User: An arginine on a strand, with a tryptophan on a nearby helix, marks this site on a virion structural protein from unclassified Caudoviricetes. The binder is an antibody Fv.

Target sequence: MSLAGAILISTTIVSGIYAGGSSETTTKMESIDSCWKAVGAIQDTTAANGTKVKVVRTQAGVVLEYEFDNKNIRREMSCVSM

Starting design: VH: QVQLQESGPGLVAPSQSLSITCTVSGFSLTSVFINWVRQPPGKGLEWLGMIGGSGRTDYNSALKSRLSISKDNSKSQVFLKMNSLHTDDTARYYCARIDGYFIDYWGQGTTVTVSS VL: DIVLTQSPASLSASVGETVTITCRASGNIGYNLAWYQQKQGKSPQLLVYYADDLADGVPSRFSGSGSGTQYSLKINSLQPDDFGSYYCQHNNIFTATFGGGTKLEIK

Backbone model:
């Protein structure tokens, strides 16, 4: 049984004609399973309006790549047990 | 150049275990996912499971109680084991690589017949 | 878990015709769908990824389309070499799943 909670680490990289940017957020989650469910929900929400979302499984987690408002978005997500 | 080659036992009796080895070349097992897929004669493709660069495994939920996937990075080998075989497990077994997106390379497959 | 339902299960068409094969997902899969071609006696080969991106070396007479739960593979101007089986596939974070396949026979 998993005892500890987890941390959702999300890094968003935005690129375009102007200067690019990145941000990182961390979110405490009740468990590793709930963390991966949240990753799935973010994928679904991002795609909900018909946005084409490229999904890549990586060793660390999941990467979403898509275009929004004429910008290229790369969102890298992983779940780390506490 | 990327290559995957399956090697298996050919004929196996029911209730026994199946072991298949996938030997890869042209890439490192630490950076990709290796998938196992089978195809019964005259039927479609069925995903069995995968193993990632870190050693994380994921399995087809209907089969996972009988499946085990492992690897040896230094030998460039991935192993599929399936227990408690039935004649319905007769199929061609493939290993296949995912490098980020979808399966980009398949092995030639090896046929396993489960018969008395 | 997502279930993919392909139709038709088989079809026959003449060289030069255009055919469309469909793949329906049990839930929204966000373009995360690939198409594979398997010629008789051979391993599958990737044709289309992310619903509508052609793999390298695939002739432009192949095209993918769709969104949400409904996806299609279209083959324009069928050639004899297009004979075989076609499979759709979806990946999620943890698993993959294949459609049941479509056997294409050229008359």
């Amino acid at each position: 049984m998993s005892l500890a909670g987890a941390i959702l680490i999300s890094t968003t990289i935005v690129s375009g004609i102007y200067a690019g940017g990145s941000s990182e957020t961390t979110t405490k989650m009740e468990s590793i399973d709930s963390c991966w469910k949240a990753v799935g929900a973010i994928q679904d929400t991002t795609a909900a309006n018909g946005t084409k979302v490229k999904v890549v499984r990586t060793q660390a987690g999941v990467v979403l790549e898509y275009e929004f408002d004429n910008k290229n978005i790369r969102r890298e997500m992983s779940c780390v047990s506490m | 150049q990327v290559q995957l080659q399956e090697s298996g036992p050919g004929l196996v009796a029911p209730s026994q275990s199946l072991s298949i080895t996938c030997t890869v070349s042209g890439f490192s097992l630490t950076s990709v996912f290796i998938n196992w897929v089978r195809q019964p004669p005259g039927k479609g493709l069925e995903w069995l499971g995968m193993i990632g660069g870190s050693g994380r495994t994921d399995y087809n939920s209907a089969l996972k109680s009988r499946l085990s996937i492992s690897k040896d990075n230094s030998k460039s080998q991935v192993f599929l084991k399936m227990n408690s075989l039935h004649t319905d497990d007769t199929a061609r077994y493939y290993c296949a690589r995912i490098d980020g997106y979808f399966i980009d390379y398949w092995g030639q497959g090896t046929t396993v017949t489960v018969s008395s | 878990d997502i279930v993919l339902t392909q139709s038709p299960a088989s079809l026959s068409a003449s060289v030069g015709e255009t055919v469309t094969i469909t793949c329906r997902a049990s839930g929204n899969i966000g373009y995360n769908l690939a198409w594979y071609q398997q010629k008789q006696g051979k391993s599958p080969q990737l044709l289309v990824y992310y619903a509508d991106d052609l793999a390298d070396g695939v002739p432009s007479r192949f095209s993918g389309s769709g969104s949400g739960t409904q996806y299609s593979l279209k083959i324009n101007s069928l050639q004899p070499d297009d004979f075989g089986s076609y499979y759709c596939q979806h990946n999620n974070i943890f698993t993959a799943t294949f459609g049941g396949g479509t056997k294409l026979e050229i008359k």

How do they meet?

Advisor: All structures and outcomes here come from computation, not experiment. Numbering is sequential along each chain; H: and L: mark the binder's heavy and light chains, and target residues have no prefix.

Arg57 lies against H:Phe33, H:Met50 and L:Asn91, while Trp36 touches L:Phe94. L:Tyr31 rests on Thr51 and Lys52, and light-chain aspartates pair with Lys52 and Lys54.

User: Would H:Phe33Trp/L:Asn91Asp tighten or loosen the grip on the target?

Advisor: Tighten it, by prediction, making this the running best. L:Asp91 turns a hydrogen bond with Arg57 into a salt bridge. H:Trp33 stays against Arg57 and hydrogen-bonds to the Thr58 backbone, which phenylalanine's ring cannot do. H:Gly100 also gains a backbone bond to Arg57, though H:Thr30 loses its bond to Gln59. Either swap could be responsible.

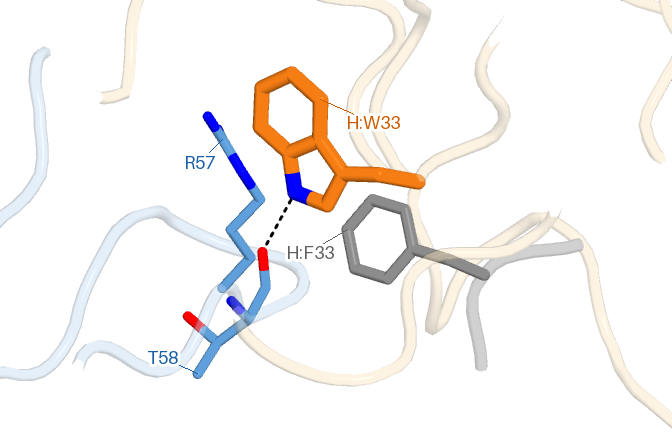
H:Phe33Trp beside Arg57 and Thr58, with the old side chain gray, the new one orange and target residues blue. These views use one predicted model apiece and draw its polar contacts as dashes; the text follows the consensus of the predictions, so the two can differ.

User: Does H:Trp33Tyr/L:Tyr31Phe/L:Tyr50Gly give a better or a worse binder?

Advisor: A worse one, as modelled. No reliable pose emerges, so the new contacts are unknown. The swaps remove side chains that bond to the backbones of Thr58 and Val55, and glycine offers nothing to replace L:Tyr50 against Lys54, which may be costly.

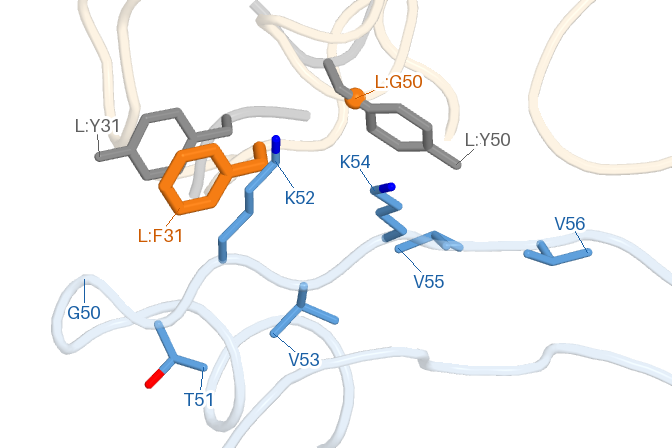
L:Tyr31Phe/L:Tyr50Gly beside the target stretch from Gly50 to Val56.

User: Does H:Thr30Asn/L:Asn32Tyr/L:Tyr50Ile make this a better binder?

Advisor: No, it is predicted to be worse, and its placement is uncertain. In the running best, H:Thr30 grazes Gln59, L:Asn32 touches Val55 and L:Tyr50 bonds to the Val55 backbone. Isoleucine's side chain cannot make that bond, and tyrosine at L:32 might crowd the strand.

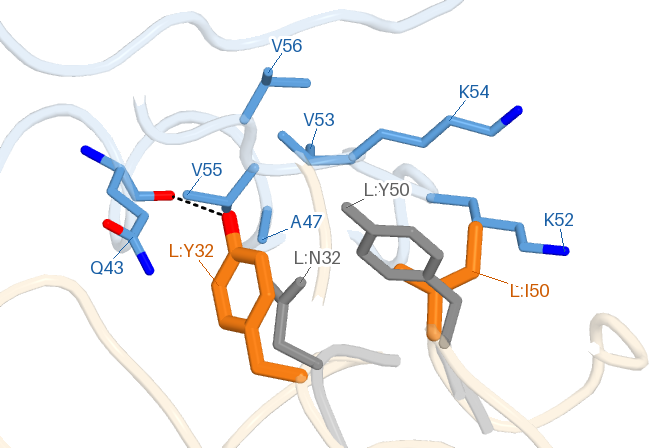
L:Asn32Tyr/L:Tyr50Ile with Gln43, Ala47 and Lys52 through Val56.

User: Is the H:Arg56Tyr variant worth pursuing for binding?

Advisor: Yes, it is expected to bind better and becomes the running best. Tyrosine keeps arginine's contact with Trp36 and adds a hydrogen bond to Asp33. Elsewhere, H:Trp33 reaches Val62, and H:Tyr101 shifts from Val55 to Lys54 and Val56. An aromatic ring plausibly suits Trp36 better than a flexible, charged chain.

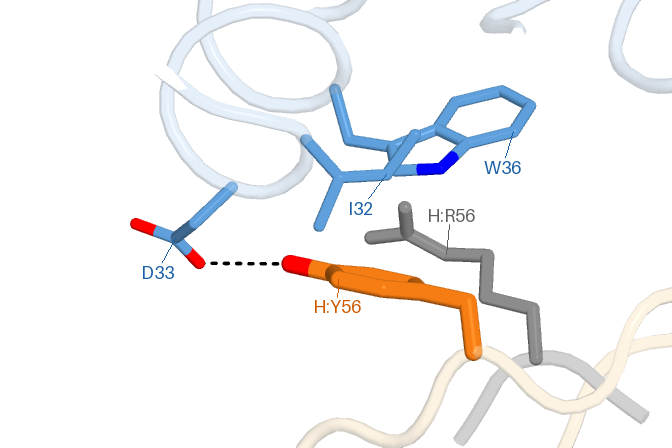
H:Arg56Tyr near Ile32, Asp33 and Trp36.

User: Would H:Gly53Arg/L:Ile93Phe strengthen or weaken the hold?

Advisor: Weaken it greatly, the predictions say, with no dependable pose to inspect. L:Ile93 nestles among Val39, Gln43, Val55 and Val62, where a rigid ring may not fit. Arginine also adds bulk and charge where H:Gly53 just brushes Gln59.

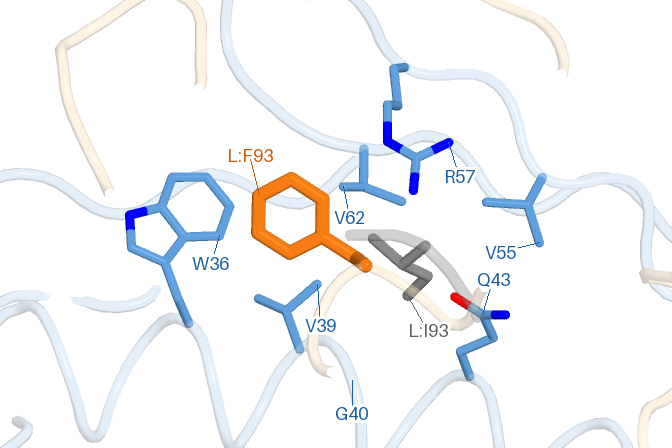
L:Ile93Phe among target residues including Val39, Gln43, Val55 and Val62.

User: Is the binder better or worse with H:Ser54Asn/L:Tyr31Gln?

Advisor: Worse, by computation. H:Asn54 bonds to the Ala60 backbone, where serine hardly engages the target. But L:Gln31 keeps only Lys52, giving up Thr51, and the salt bridge from L:Asp53 to Lys54 disappears. Losing tyrosine's broad face on this loop may outweigh the new bond.

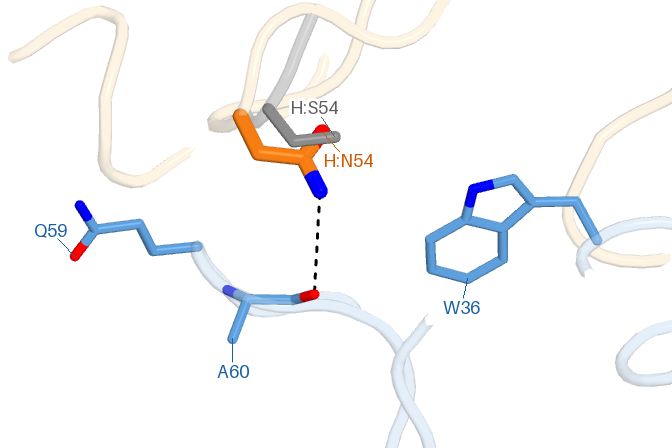
H:Ser54Asn with Trp36, Gln59 and Ala60.

User: Does H:Trp33Phe/L:Ile93Val improve the binder?

Advisor: No, predicted binding is weaker. H:Phe33 still lies against Arg57 but lacks the Thr58 backbone bond and the Val62 contact. The shorter L:Val93 touches Trp36 and Val62 while letting go of Val39, Gln43 and Val55. Both smaller side chains seem to fill their places less well.

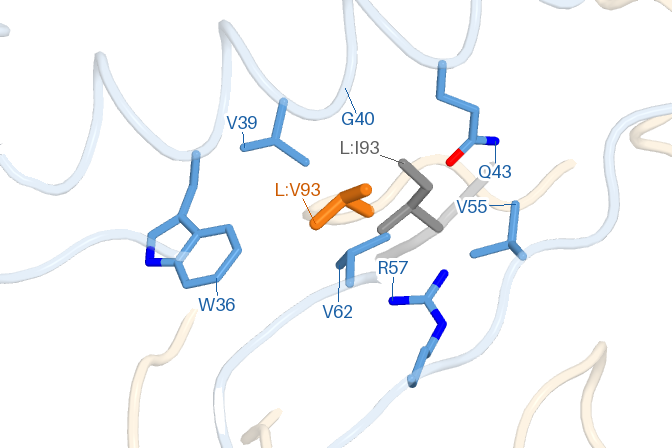
L:Ile93Val amid target residues including Trp36, Val39, Gln43, Val55 and Val62.

User: Is H:Trp33Gly/L:Tyr31Gln/L:Ile93Phe worth following up?

Advisor: No, it is computed to bind far worse, and its position on the target is unresolved. Glycine strips away the ring that covers Arg57 and Val62, a likely penalty, but both other swaps also appear in earlier losing variants, so the blame cannot be assigned.

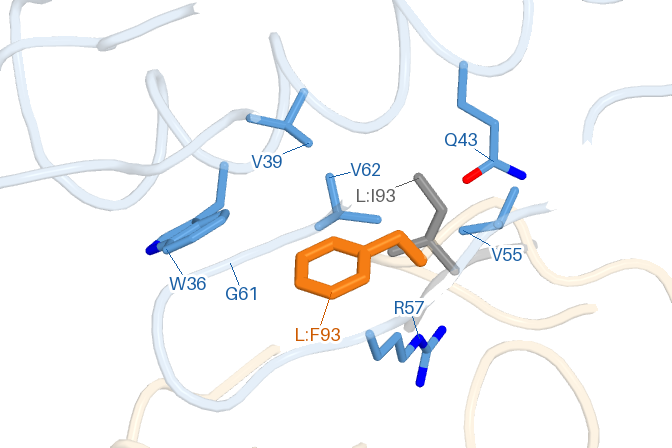
L:Ile93Phe with nearby target residues including Trp36, Val55, Arg57 and Val62.

User: Would H:Gly53Tyr/H:Gly100Asn tighten or loosen the grip?

Advisor: Loosen it, in the model. H:Tyr53 gains contact along Gln59, Ala60 and Gly61, bonding to the Gly61 backbone. However, H:Asn100 loses glycine's backbone bond to Arg57, and H:Trp33 loses its bond to Thr58. New loop contacts apparently fail to compensate for disturbing the strand.

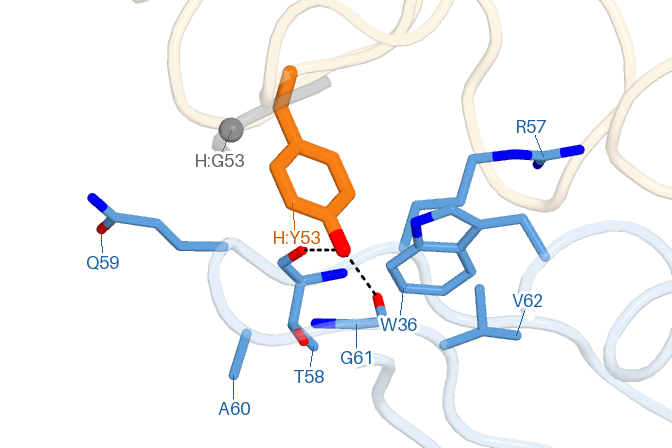
H:Gly53Tyr beside Trp36 and Arg57 through Val62.

User: Does L:Tyr31Gln/L:Asn32Ser turn this into a better or a worse binder?

Advisor: A worse binder is the prediction. Glutamine again drops Thr51, while L:Ser32, like asparagine, only skims the target. L:Gly30 gains a backbone bond to Val53, but L:Asp53 loses its salt bridge to Lys52 and H:Tyr101 its bond to Arg57. L:Tyr31 may help seat the lysine-bearing loop.

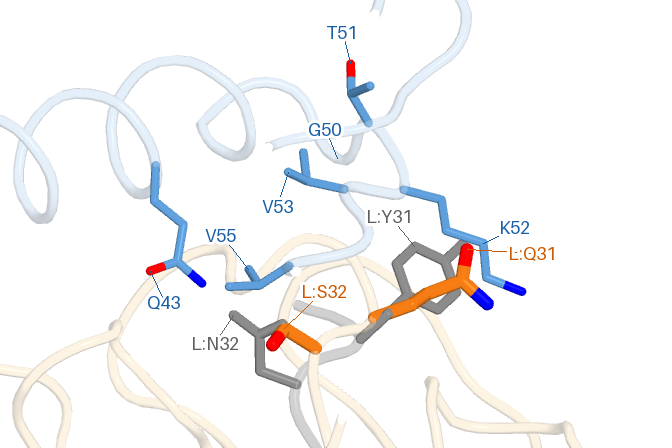
L:Tyr31Gln/L:Asn32Ser with Gln43, Gly50 through Val53, and Val55.

User: Does H:Gly53Ala make it a better binder?

Advisor: Yes, as predicted it does, and it becomes the running best. The added methyl group rests on Gln59, which glycine scarcely reaches, and H:Tyr101 gains contact with Glu65. A small addition seems to fill a gap without displacing its neighbors.

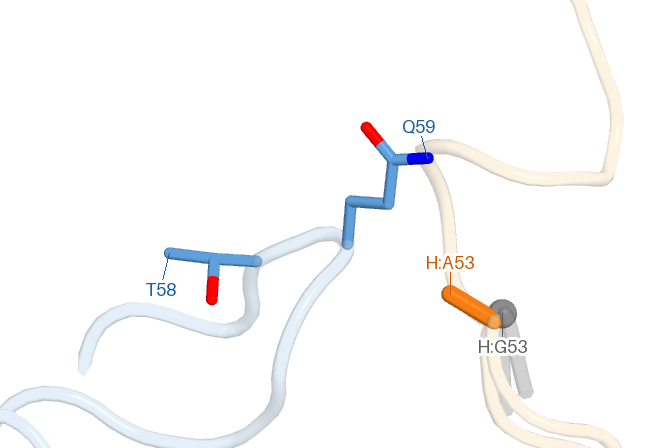
H:Gly53Ala next to Thr58 and Gln59.

User: Is the H:Tyr56Lys variant worth pursuing?

Advisor: No, its modelled binding is far worse. Lysine still touches Trp36 but loses tyrosine's contact with Asp33, despite carrying the opposite charge to that aspartate. Since arginine also trails tyrosine here, the position probably values a ring over a positive charge.

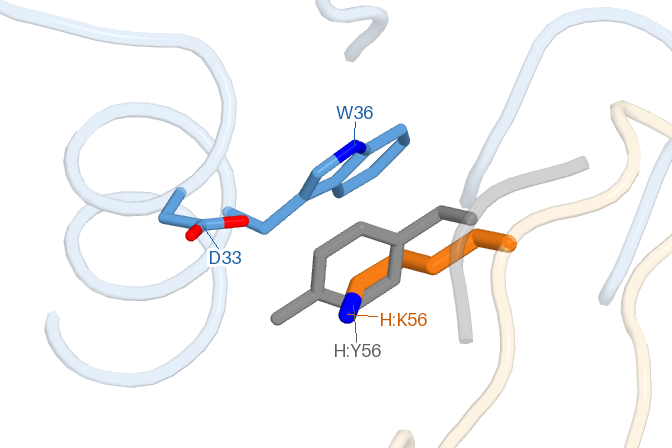
H:Tyr56Lys beside Asp33 and Trp36.

User: Would H:Gly100Lys/L:Tyr31Ser firm up or slacken the hold?

Advisor: Slacken it, by prediction. H:Lys100 preserves the backbone bond to Arg57 and adds contact with Val56, but neighboring H:Tyr101 comes away from Lys54 and Glu65. L:Ser31 keeps Lys52 and loses Thr51. Either disturbance could account for the decline.

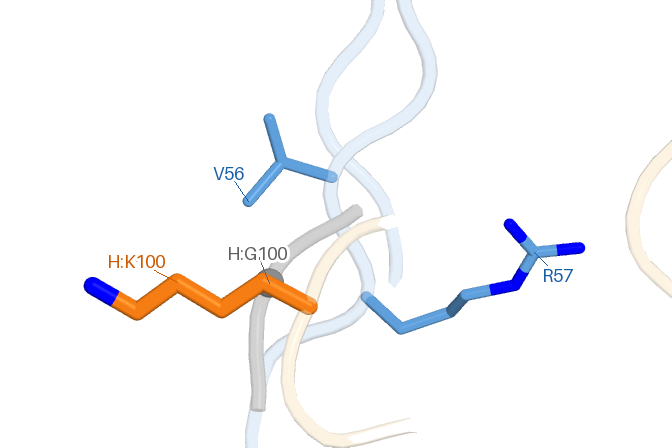
H:Gly100Lys with Val56 and Arg57.

User: Does H:Asp58Phe/L:Tyr31Ser leave the binder better or worse?

Advisor: Worse, as computed. H:Phe58 reaches Trp36, whereas aspartate has no lasting target contact. Meanwhile L:Ser31 gives up Thr51, and the bridge between L:Asp53 and Lys52 breaks. The light-chain losses may mask a useful heavy-chain contact.

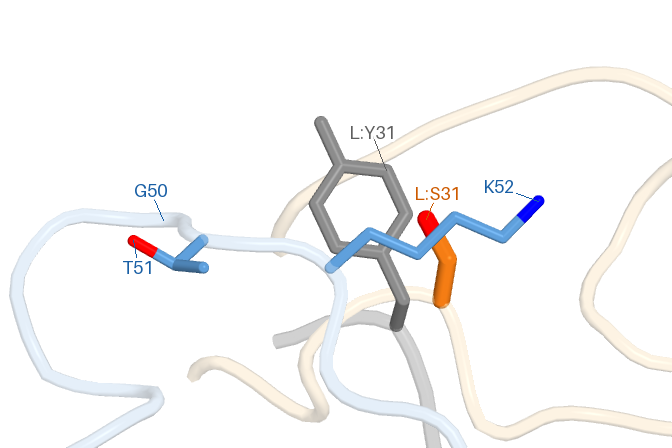
L:Tyr31Ser beside Gly50, Thr51 and Lys52.

User: Does H:Gly52Ile/H:Asp58Phe make a better binder?

Advisor: Yes, predicted binding improves, and this is now the running best. Neither old residue holds on to the target, while both new ones lie against Trp36, and H:Tyr56 gains Ile32. Burying the tryptophan among hydrophobic side chains is a likely benefit, though neither swap is tested alone.

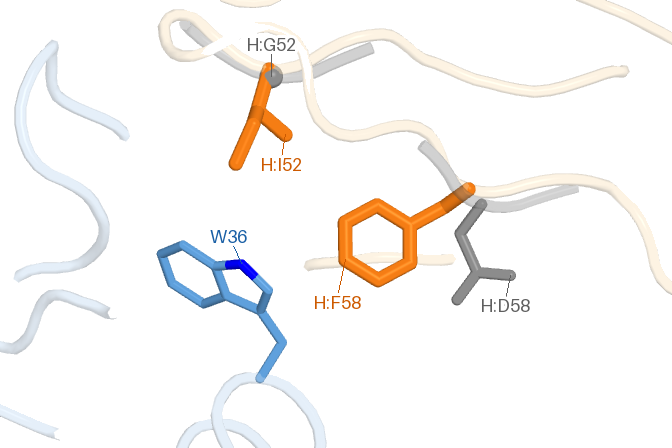
H:Gly52Ile/H:Asp58Phe with Trp36.

User: Is H:Ala53Ser/H:Ser54Gln/L:Tyr50Met worth taking further?

Advisor: Yes, it is expected to bind better and takes over as the running best. H:Ser53 keeps alanine's Gln59 contact and bonds to the backbones of Thr58 and Gln59. The longer H:Gln54 bonds to those of Gln59 and Ala60, where serine only grazes Gln59. L:Met50 lies along Lys52 and Lys54, without tyrosine's bond to Val55. The new loop bonds may outweigh that loss and those of the bonds from H:Tyr56 to Asp33 and H:Tyr101 to Arg57, but no swap is isolated.

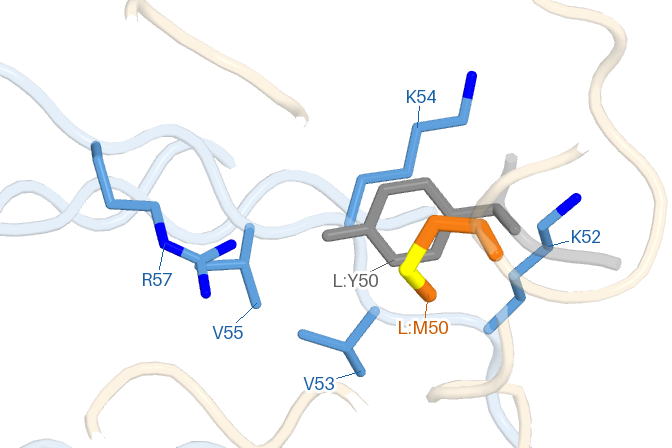
L:Tyr50Met beside Lys52 through Val55 and Arg57.

User: Would H:Gly100Gln/L:Phe94Tyr tighten or loosen the grip?

Advisor: Loosen it sharply, according to the predictions. L:Tyr94 leaves phenylalanine's place on Trp36, Val39 and Val62 for Lys37 and Gly40, perhaps because its hydroxyl is ill suited to that hydrophobic patch. H:Gln100 retains the Arg57 backbone bond and touches Val56, but H:Tyr101 loses Glu65, so both swaps are suspects.

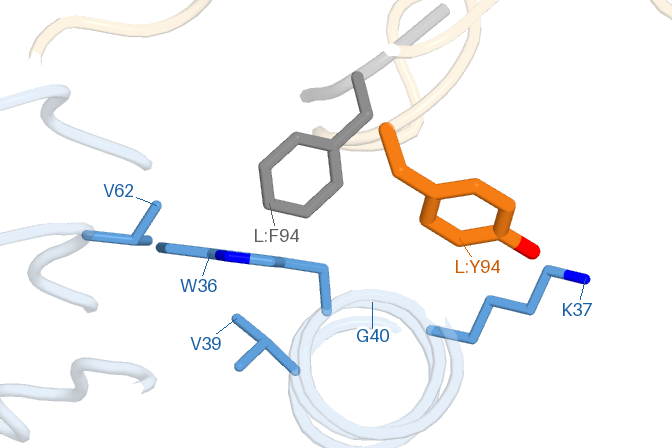
L:Phe94Tyr with Trp36, Lys37, Val39, Gly40 and Val62.

User: Which design is best overall?

Advisor: The one carrying H:Phe33Trp/H:Gly52Ile/H:Gly53Ser/H:Ser54Gln/H:Arg56Tyr/H:Asp58Phe/L:Tyr50Met/L:Asn91Asp. It is predicted to bind far better than the start, with a confidently modelled interface.

Final design: VH: QVQLQESGPGLVAPSQSLSITCTVSGFSLTSVWINWVRQPPGKGLEWLGMIISQGYTFYNSALKSRLSISKDNSKSQVFLKMNSLHTDDTARYYCARIDGYFIDYWGQGTTVTVSS VL: DIVLTQSPASLSASVGETVTITCRASGNIGYNLAWYQQKQGKSPQLLVYMADDLADGVPSRFSGSGSGTQYSLKINSLQPDDFGSYYCQHDNIFTATFGGGTKLEIK

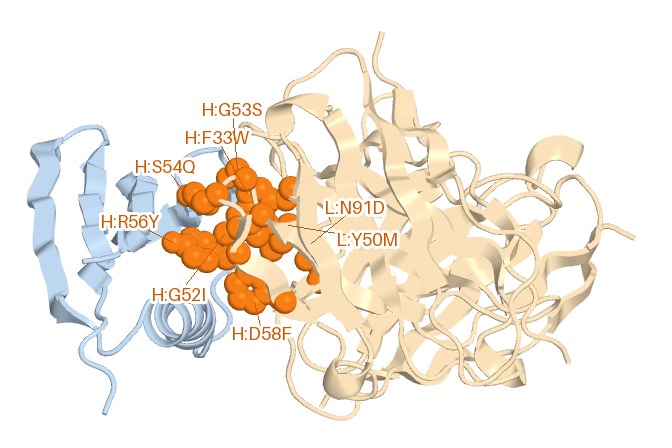
The whole final complex, with the target pale blue, the binder pale orange and side chains that differ from the start as orange spheres.

User: What does this target want from a binder?

Advisor: The predictions favor enclosing Arg57 with a large ring at H:Trp33, a negative charge at L:Asp91 and backbone pairing from H:Gly100. Around Trp36 they favor hydrophobic and aromatic side chains: H:Ile52, H:Tyr56, H:Phe58 and L:Phe94. The backbone from Thr58 to Ala60 suits hydrogen-bonding partners, small at H:53 and longer at H:54. Lys52 and Lys54 are met by the acidic pair L:Asp52 and L:Asp53, with packing from L:Tyr31 and L:Met50.

They disfavor a positive charge at H:56. Less certainly, because those swaps come in combination, they argue against bulk at H:53, any side chain at H:100, a hydroxyl on L:Phe94, and replacing H:Trp33, L:Tyr31 or L:Ile93.